The target is a Clostridium transcriptional regulator (effector binding domain protein), possibly just one domain of it: MKDLFTIGEISKLFNVNIGTLRYYDEIDLFKPIFIDRTNSYRYYSTDQFEQLNTIKYLKALGMSLNTIDYHLKKRSIDNIIELFEKQKKITEEKIKRTRTYKAKNSKQNKSN

The starting binder is a 68-residue minibinder: ESKRFKKIAKIIKEFDSMFQSLVDKVKEKLSKKGGSGDEEKIIEEFMKRLYELFKLFKEKVKKVPKEE

A model of the two together, with the target as the first chain:
Amino acid sequence: MKDLFTIGEISKLFNVNIGTLRYYDEIDLFKPIFIDRTNSYRYYSTDQFEQLNTIKYLKALGMSLNTIDYHLKKRSIDNIIELFEKQKKITEEKIKRTRTYKAKNSKQNKSN
Amino acid sequence: ESKRFKKIAKIIKEFDSMFQSLVDKVKEKLSKKGGSGDEEKIIEEFMKRLYELFKLFKEKVKKVPKEE
């Protein structure tokens, strides 16, 4: 709740009409993180501010919403792939260090 | 409007001028180049710069105290 903003608050913060935010939800371009079951109000989090700003400024460049949606989805996939590649590299380095250490220990034990 | 809301609104407004300046520069480059191949490269560079500004923006928003 402390990091959640109503659609009205988001509209004020980013100077984007509520109708535009509703439309973004309807076309799956920018969706609320939470919808309150009791009042059906849309809530957004600060974690989503980057995505909304991206939409706003790509529109300011004259991009269509379809083109914006493509770039947002491409960038999310690229970020996920980059994170997996970084984790894979870290894991591979840990495996190399573990194997080298075990090999050294085996030689010492035999010498004793 | 809460104190947290007002602080976040100030941060958004501060960064909006930086984003708008970036948009203006990219629009100038796009109007001068014209070719579709050049446009894609210019857009890619814009996205990288935009992402860098968003990282700074996110860090500033995170530093705003959460209210009870």

The site is mostly helical. The binder's first helix runs past target F5, L13 and F14 toward Y57, A60 and L61. Its second helix returns from target L58 and L61 along T54, N53, E50, F49 and T46. All structures and outcomes here are computed predictions, and none has been confirmed by experiment.

## Variant 1: position 23

Binder V23 rests against target Y57, A60 and L61. Changing V to Y at position 23 sharply reduces predicted affinity. No reliable pose emerges, probably because the ring is too large for the space valine occupies.

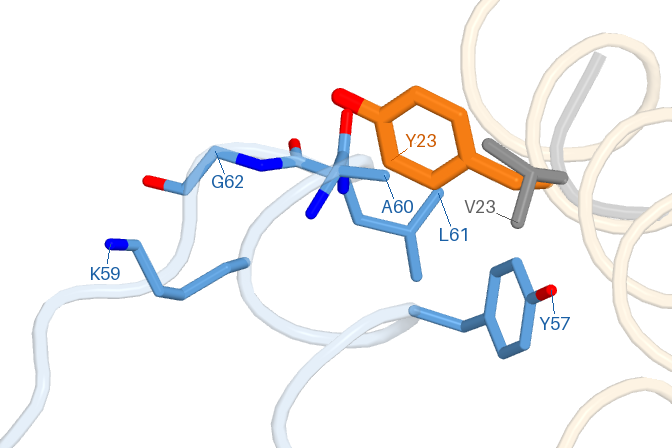
V to Y at position 23, laid onto the earlier pose near target Y57, A60 and L61, with the old side chain gray, the new one orange and target residues blue. Each close-up shows one of several predicted models, with close polar atoms joined by dashes; some don't hold up in repeat predictions, and the text doesn't count them.

## Variant 2: positions 40, 43 and 48

Binder I43 grazes target M63, while E40 and K48 have no lasting contacts. Swap in E to Q at position 40, I to A at 43 and K to E at 48, and predicted binding weakens. None of the new residues engages the target. The pose shifts, separating binder V23 from target Y57 and binder M47 from target L58, but no single mutation can be blamed.

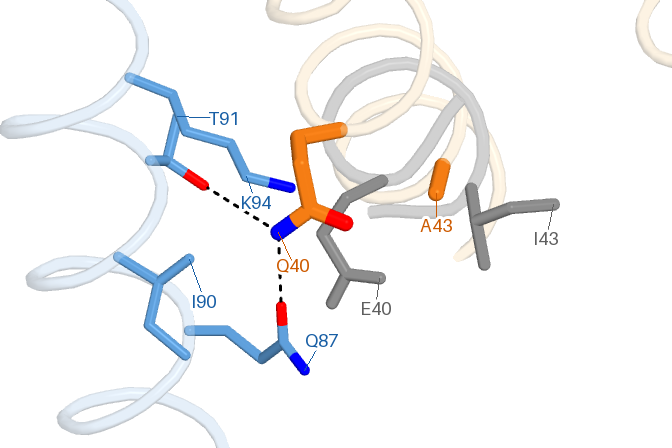
E to Q at position 40 and I to A at 43, with the old binder laid onto the new pose, near target Q87, I90, T91 and K94.

## Variant 3: position 23

L is the next replacement for V at position 23, beside target Y57, A60 and L61. Set against the best design so far, still the starting one, its predicted binding is inferior. Leucine keeps only L61, the pose shifts, and binder K27 loses its hydrogen bond to the target A60 backbone. Leucine's longer reach seems to fit poorly here.

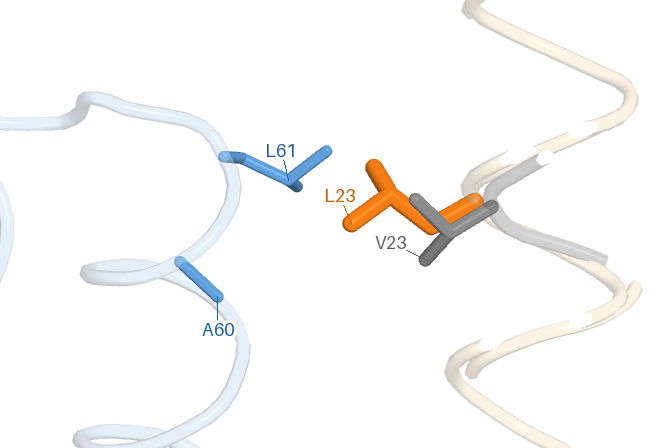
V to L at position 23, with the old binder laid onto the new pose, beside target A60 and L61.

## Variant 4: position 67

This variant changes E to Q at position 67, which only brushes target K2. It is predicted to bind neither more nor less strongly. Glutamine makes no persistent contact, suggesting that the charge contributes little.

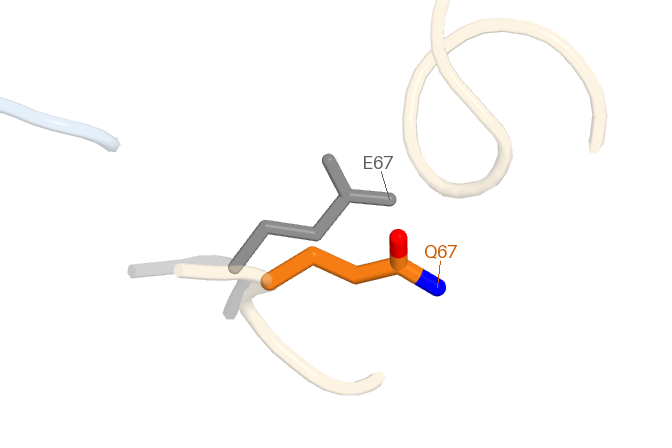
E to Q at position 67, with no target residue near enough to draw.

## Variant 5: position 1

Binder E1 forms a salt bridge with target K12. Changing E to Y at position 1 is neutral for predicted affinity. Tyrosine lies against the lysine instead, so either packing replaces the ion pair or neither matters much at this chain end.

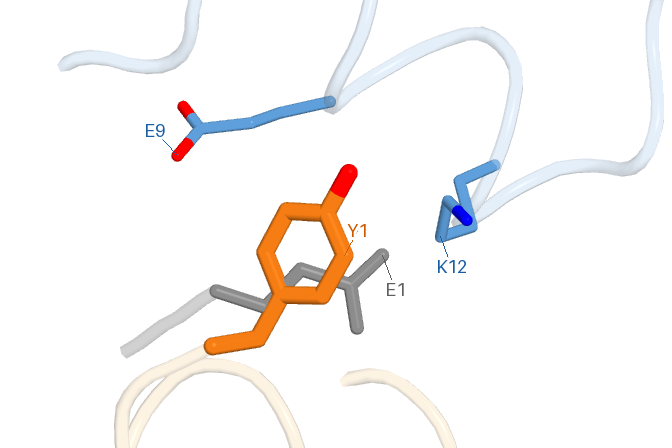
E to Y at position 1, with the old binder laid onto the new pose, beside target E9 and K12.

## Variant 6: position 65

Binder P65, late in the second helix, has no regular partner on the target. Swap P to I at position 65 and predicted binding strengthens. Isoleucine reaches target K2, D3 and T46, and binder V61 gains target F49, although binder R4 loses its salt bridge to target D3. The added packing probably helps, as may removing proline, which cannot donate a helical backbone hydrogen bond. This becomes the best design so far.

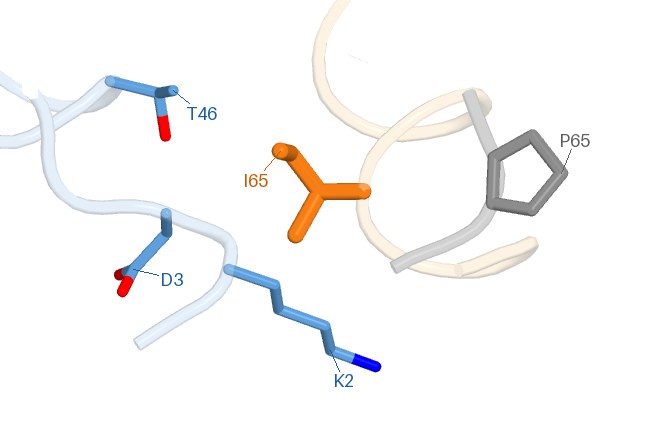
P to I at position 65, with the old binder laid onto the new pose, beside target K2, D3 and T46.

## Variant 7: position 9

Binder A9 lightly touches target L13. With A to I at position 9, predicted binding is far inferior to that of the best design so far. Isoleucine does pack against L13, so the contacts do not explain the loss. Crowding is one possibility.

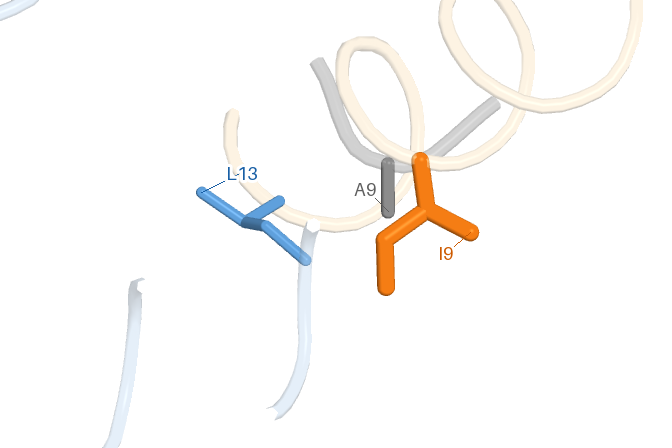
A to I at position 9, beside target L13.

## Variant 8: position 50

This variant changes L to W at position 50, which makes glancing contact with target L58. It is predicted to be much the weaker binder. Tryptophan meets target Y57, while binder F54 loses target N53. The bulky ring may disturb the fit of neighboring side chains.

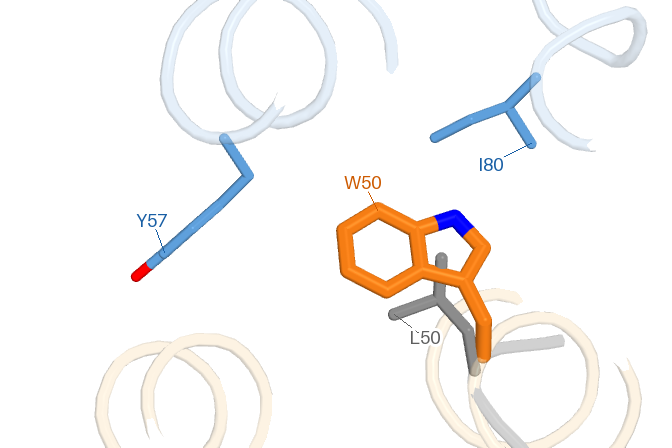
L to W at position 50, with the old binder laid onto the new pose, near target Y57 and I80.

## Variant 9: positions 20, 54 and 62

Binder Q20 skims target Y57, F54 covers target E50, N53 and T54, and K62 has no firm contact. Together, Q to M at position 20, F to S at 54 and K to E at 62 enhance predicted affinity. Methionine packs on Y57, serine retains E50, and glutamate sits near the like-charged target D47. Better packing on Y57, or less bulk against a polar patch, could be responsible, but the effects are not separated. All three mutations are carried forward.

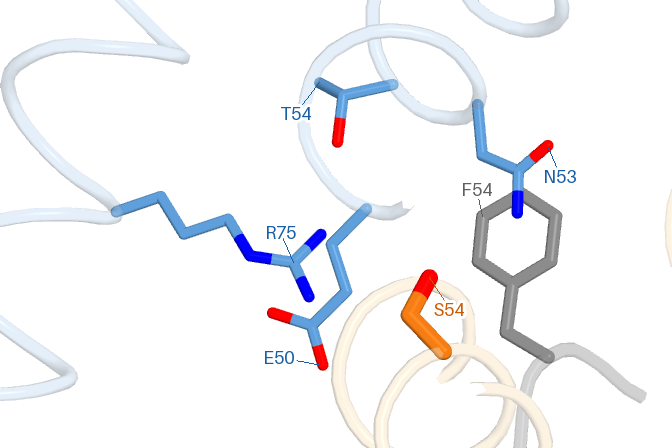
F to S at position 54, near target E50, N53, T54 and R75.

## Variant 10: position 12

Binder I12 sits against target L13 and F14. Swap I to Y at position 12 and predicted binding matches the best design so far. Tyrosine keeps both contacts and hydrogen bonds to target N53, K56 and Y57, while binder L50 loses target T54 and L58. Those losses, or the cost of stripping water from polar groups, may cancel the gain.

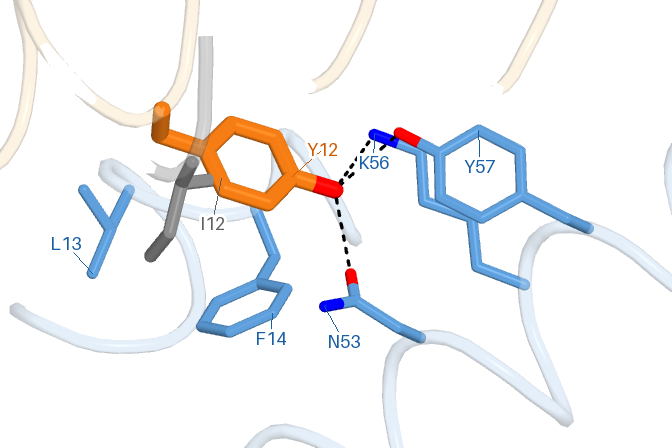
I to Y at position 12, among target L13, F14, N53, K56 and Y57.

## Variant 11: positions 23, 47 and 54

Binder V23 contacts target Y57, A60 and L61, M47 contacts target L58 and H71, and S54 contacts target E50. With V to S at position 23, M to Y at 47 and S to W at 54, predicted binding is far inferior. The model finds no convincing pose. Losing valine's nonpolar surface or adding either large ring could be at fault.

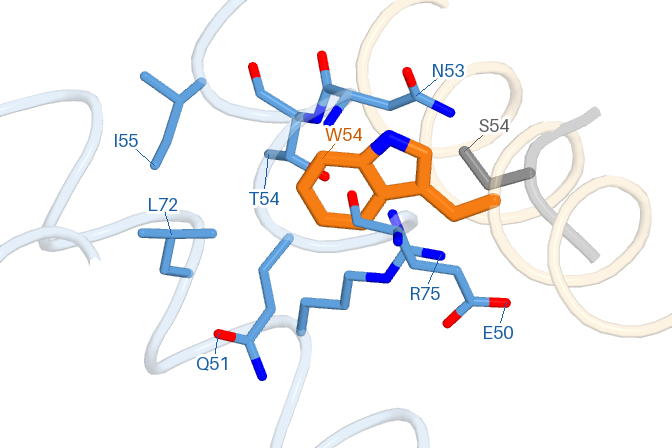
S to W at position 54, laid onto the earlier pose near target E50, N53, T54 and R75.

## Variant 12: positions 12, 47 and 68

This variant changes I to F at position 12, M to L at 47 and E to N at 68. Before the change, I12 touches target L13 and F14, M47 touches target L58 and H71, and E68 grazes target K2. The variant is predicted to be the stronger binder. Phenylalanine adds target F49 to the earlier pair, leucine keeps methionine's partners, and N68 makes a backbone hydrogen bond to K2. Fuller nonpolar packing is a plausible cause, though no mutation is tested alone. This is now the best design so far.

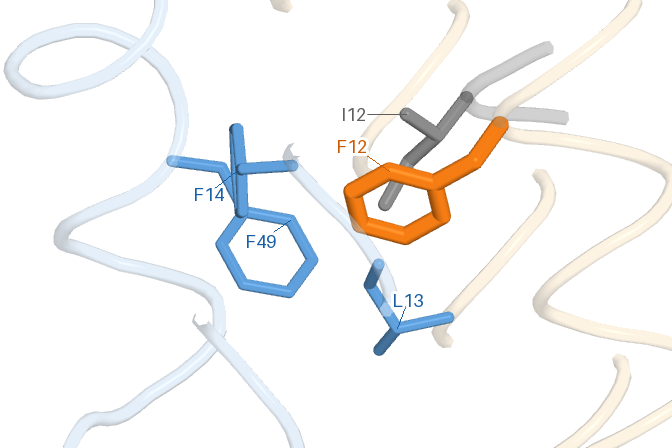
I to F at position 12, beside target L13, F14 and F49.

## Variant 13: positions 19, 48 and 51

Binder F19 lies on target N53 and Y57, Y51 lies on target E50 and R75, and K48 has no stable contact. Combining F to I at position 19, K to E at 48 and Y to S at 51 leaves predicted affinity about the same. Isoleucine keeps Y57, glutamate forms a salt bridge with R75, and serine hydrogen bonds to E50. Polar contacts may offset the lost aromatic packing.

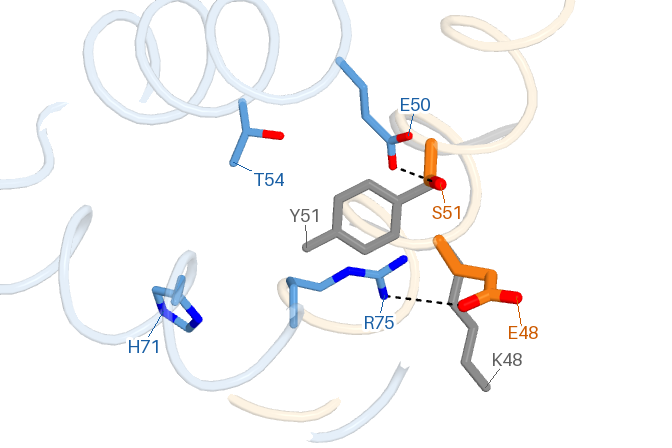
Y to S at position 51 and K to E at 48, near target E50, T54, H71 and R75.

## Variant 14: positions 1, 47 and 50

Binder E1 now only brushes target K12, L47 contacts target L58 and H71, and L50 contacts target N53, T54 and Y57. Swap in E to D at position 1, L to Q at 47 and L to R at 50, and predicted binding weakens. Aspartate has no steady partner, and glutamine keeps only L58. Arginine forms a salt bridge with target E50 and hydrogen bonds to N53 and T54, but approaches the positive target R75. Repulsion and the loss of two leucines may outweigh these bonds.

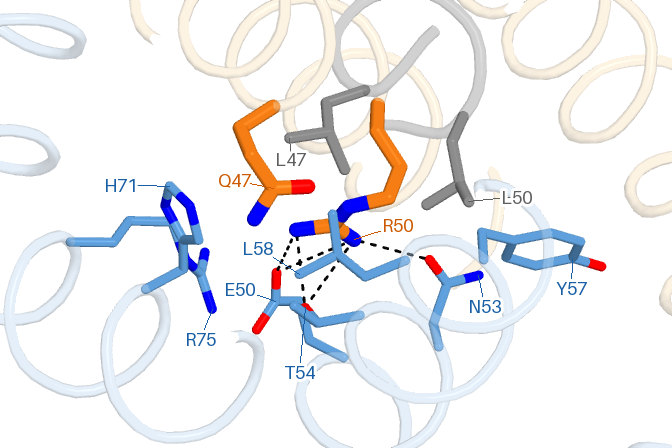
L to R at position 50 and L to Q at 47, near target E50, N53, T54, L58 and R75.

## Variant 15: position 68

Binder N68 makes a backbone hydrogen bond to target K2. With N to Y at position 68, predicted binding is indistinguishable from that of the best design so far. The contact disappears, so it probably contributes little.

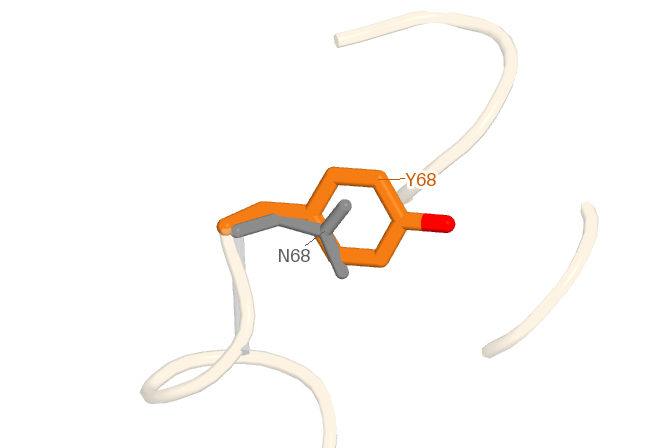
N to Y at position 68, with no target residue near enough to draw.

## Variant 16: position 23

This variant changes V to I at position 23, against target Y57, A60 and L61. It is predicted to be neither stronger nor weaker. Isoleucine keeps Y57 and L61, though binder K27 loses its hydrogen bond to A60. Like valine, and unlike leucine or tyrosine, isoleucine branches next to the backbone, a shape that seems to suit this spot.

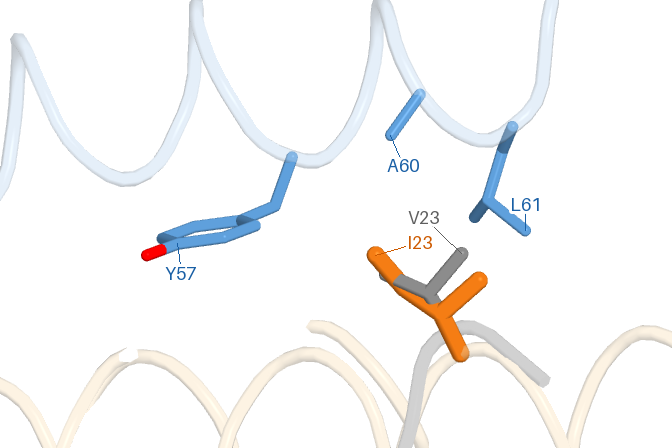
V to I at position 23, beside target Y57, A60 and L61.

## Variant 17: position 51

Binder Y51 packs against target E50 and R75. Changing Y to F at position 51 is neutral for predicted affinity. Both contacts remain, suggesting that the hydroxyl is dispensable.

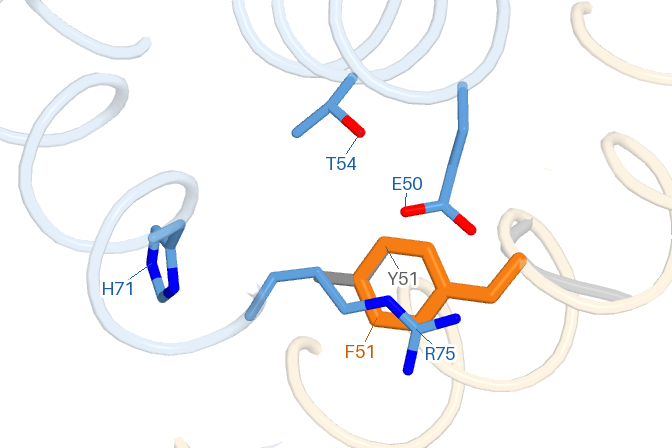
Y to F at position 51, near target E50, T54, H71 and R75.

## Variant 18: positions 6, 19 and 27

Binder K6 has no consistent contact, F19 meets target N53 and Y57, and K27 packs on target L61 while hydrogen bonding to the A60 backbone. Swap in K to R at position 6, F to I at 19 and K to L at 27, and predicted binding holds level. Arginine stays unengaged, isoleucine keeps Y57, and leucine keeps L61. New packing of binder F15 on N53 and M20 on A60 may compensate for the lost contacts.

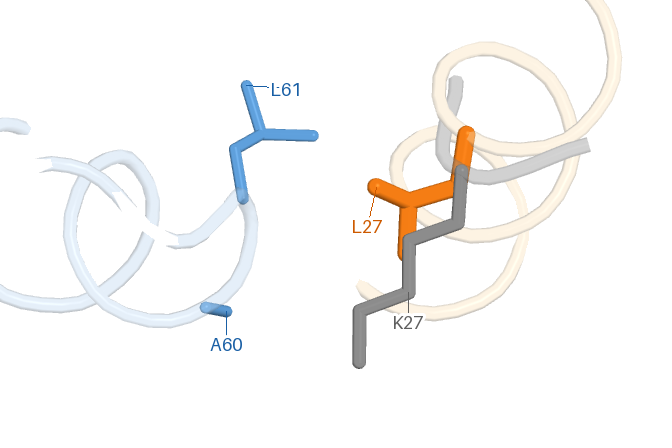
K to L at position 27, beside target A60 and L61.

## Variant 19: positions 8, 19 and 68

Binder I8 contacts target F5 and L13, F19 contacts target N53 and Y57, and N68 bonds through the backbone to target K2. With I to A at position 8, F to L at 19 and N to Q at 68, predicted binding is about equal to that of the best design so far. Alanine just reaches L13, leucine keeps Y57, and glutamine lets go of K2. The lost contacts appear minor, or are balanced by binder M20 reaching target A60.

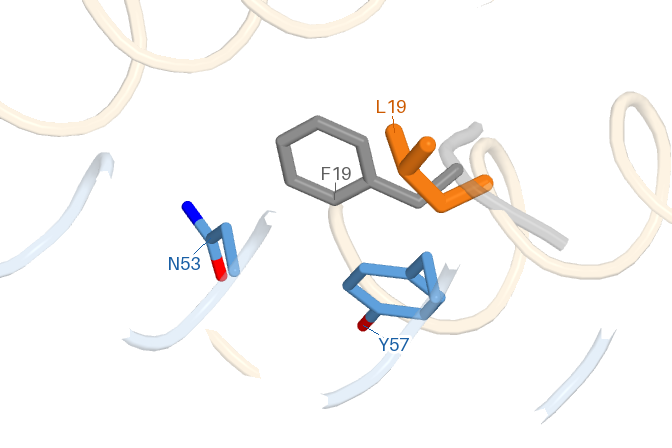
F to L at position 19, beside target N53 and Y57.

## What the predictions favor

The best design overall is variant 12, which includes the mutations of variants 6 and 9 and is predicted to bind far better than the starting design: ESKRFKKIAKIFKEFDSMFMSLVDKVKEKLSKKGGSGDEEKIIEEFLKRLYELSKLFKEKVEKVIKEN

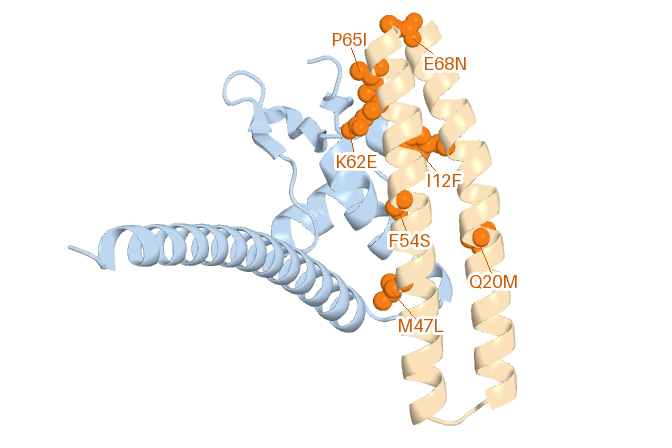
The final complex, with the target pale blue, the binder pale orange and side chains that differ from the start as orange spheres.

The predictions favor closely fitted nonpolar side chains along both helices. Around target Y57, A60 and L61, binder position 23 does best with valine or isoleucine, flanked by M20, V26 and a hydrophobic residue at 19 that need not be aromatic. Binder F12 covers target L13, F14 and F49, while F46 and L47 cover target L58. Leucine is preferred at binder position 50, against target N53, T54 and Y57. Isoleucine at 65, beside target K2, D3 and T46, is the only gain traced to a single mutation.

Polar contacts complete the modelled interface. Binder D16 pairs with target K56 and Y57, S54 with target N53, and K58 with target D47. Extra hydrogen bonds alone do not ensure a gain, and binder positions 1, 51, 67 and 68 tolerate the single changes tried.

The predictions argue against leucine or tyrosine at binder position 23, isoleucine in place of alanine at 9, tryptophan at 50, and replacing both leucines at 47 and 50 with polar residues.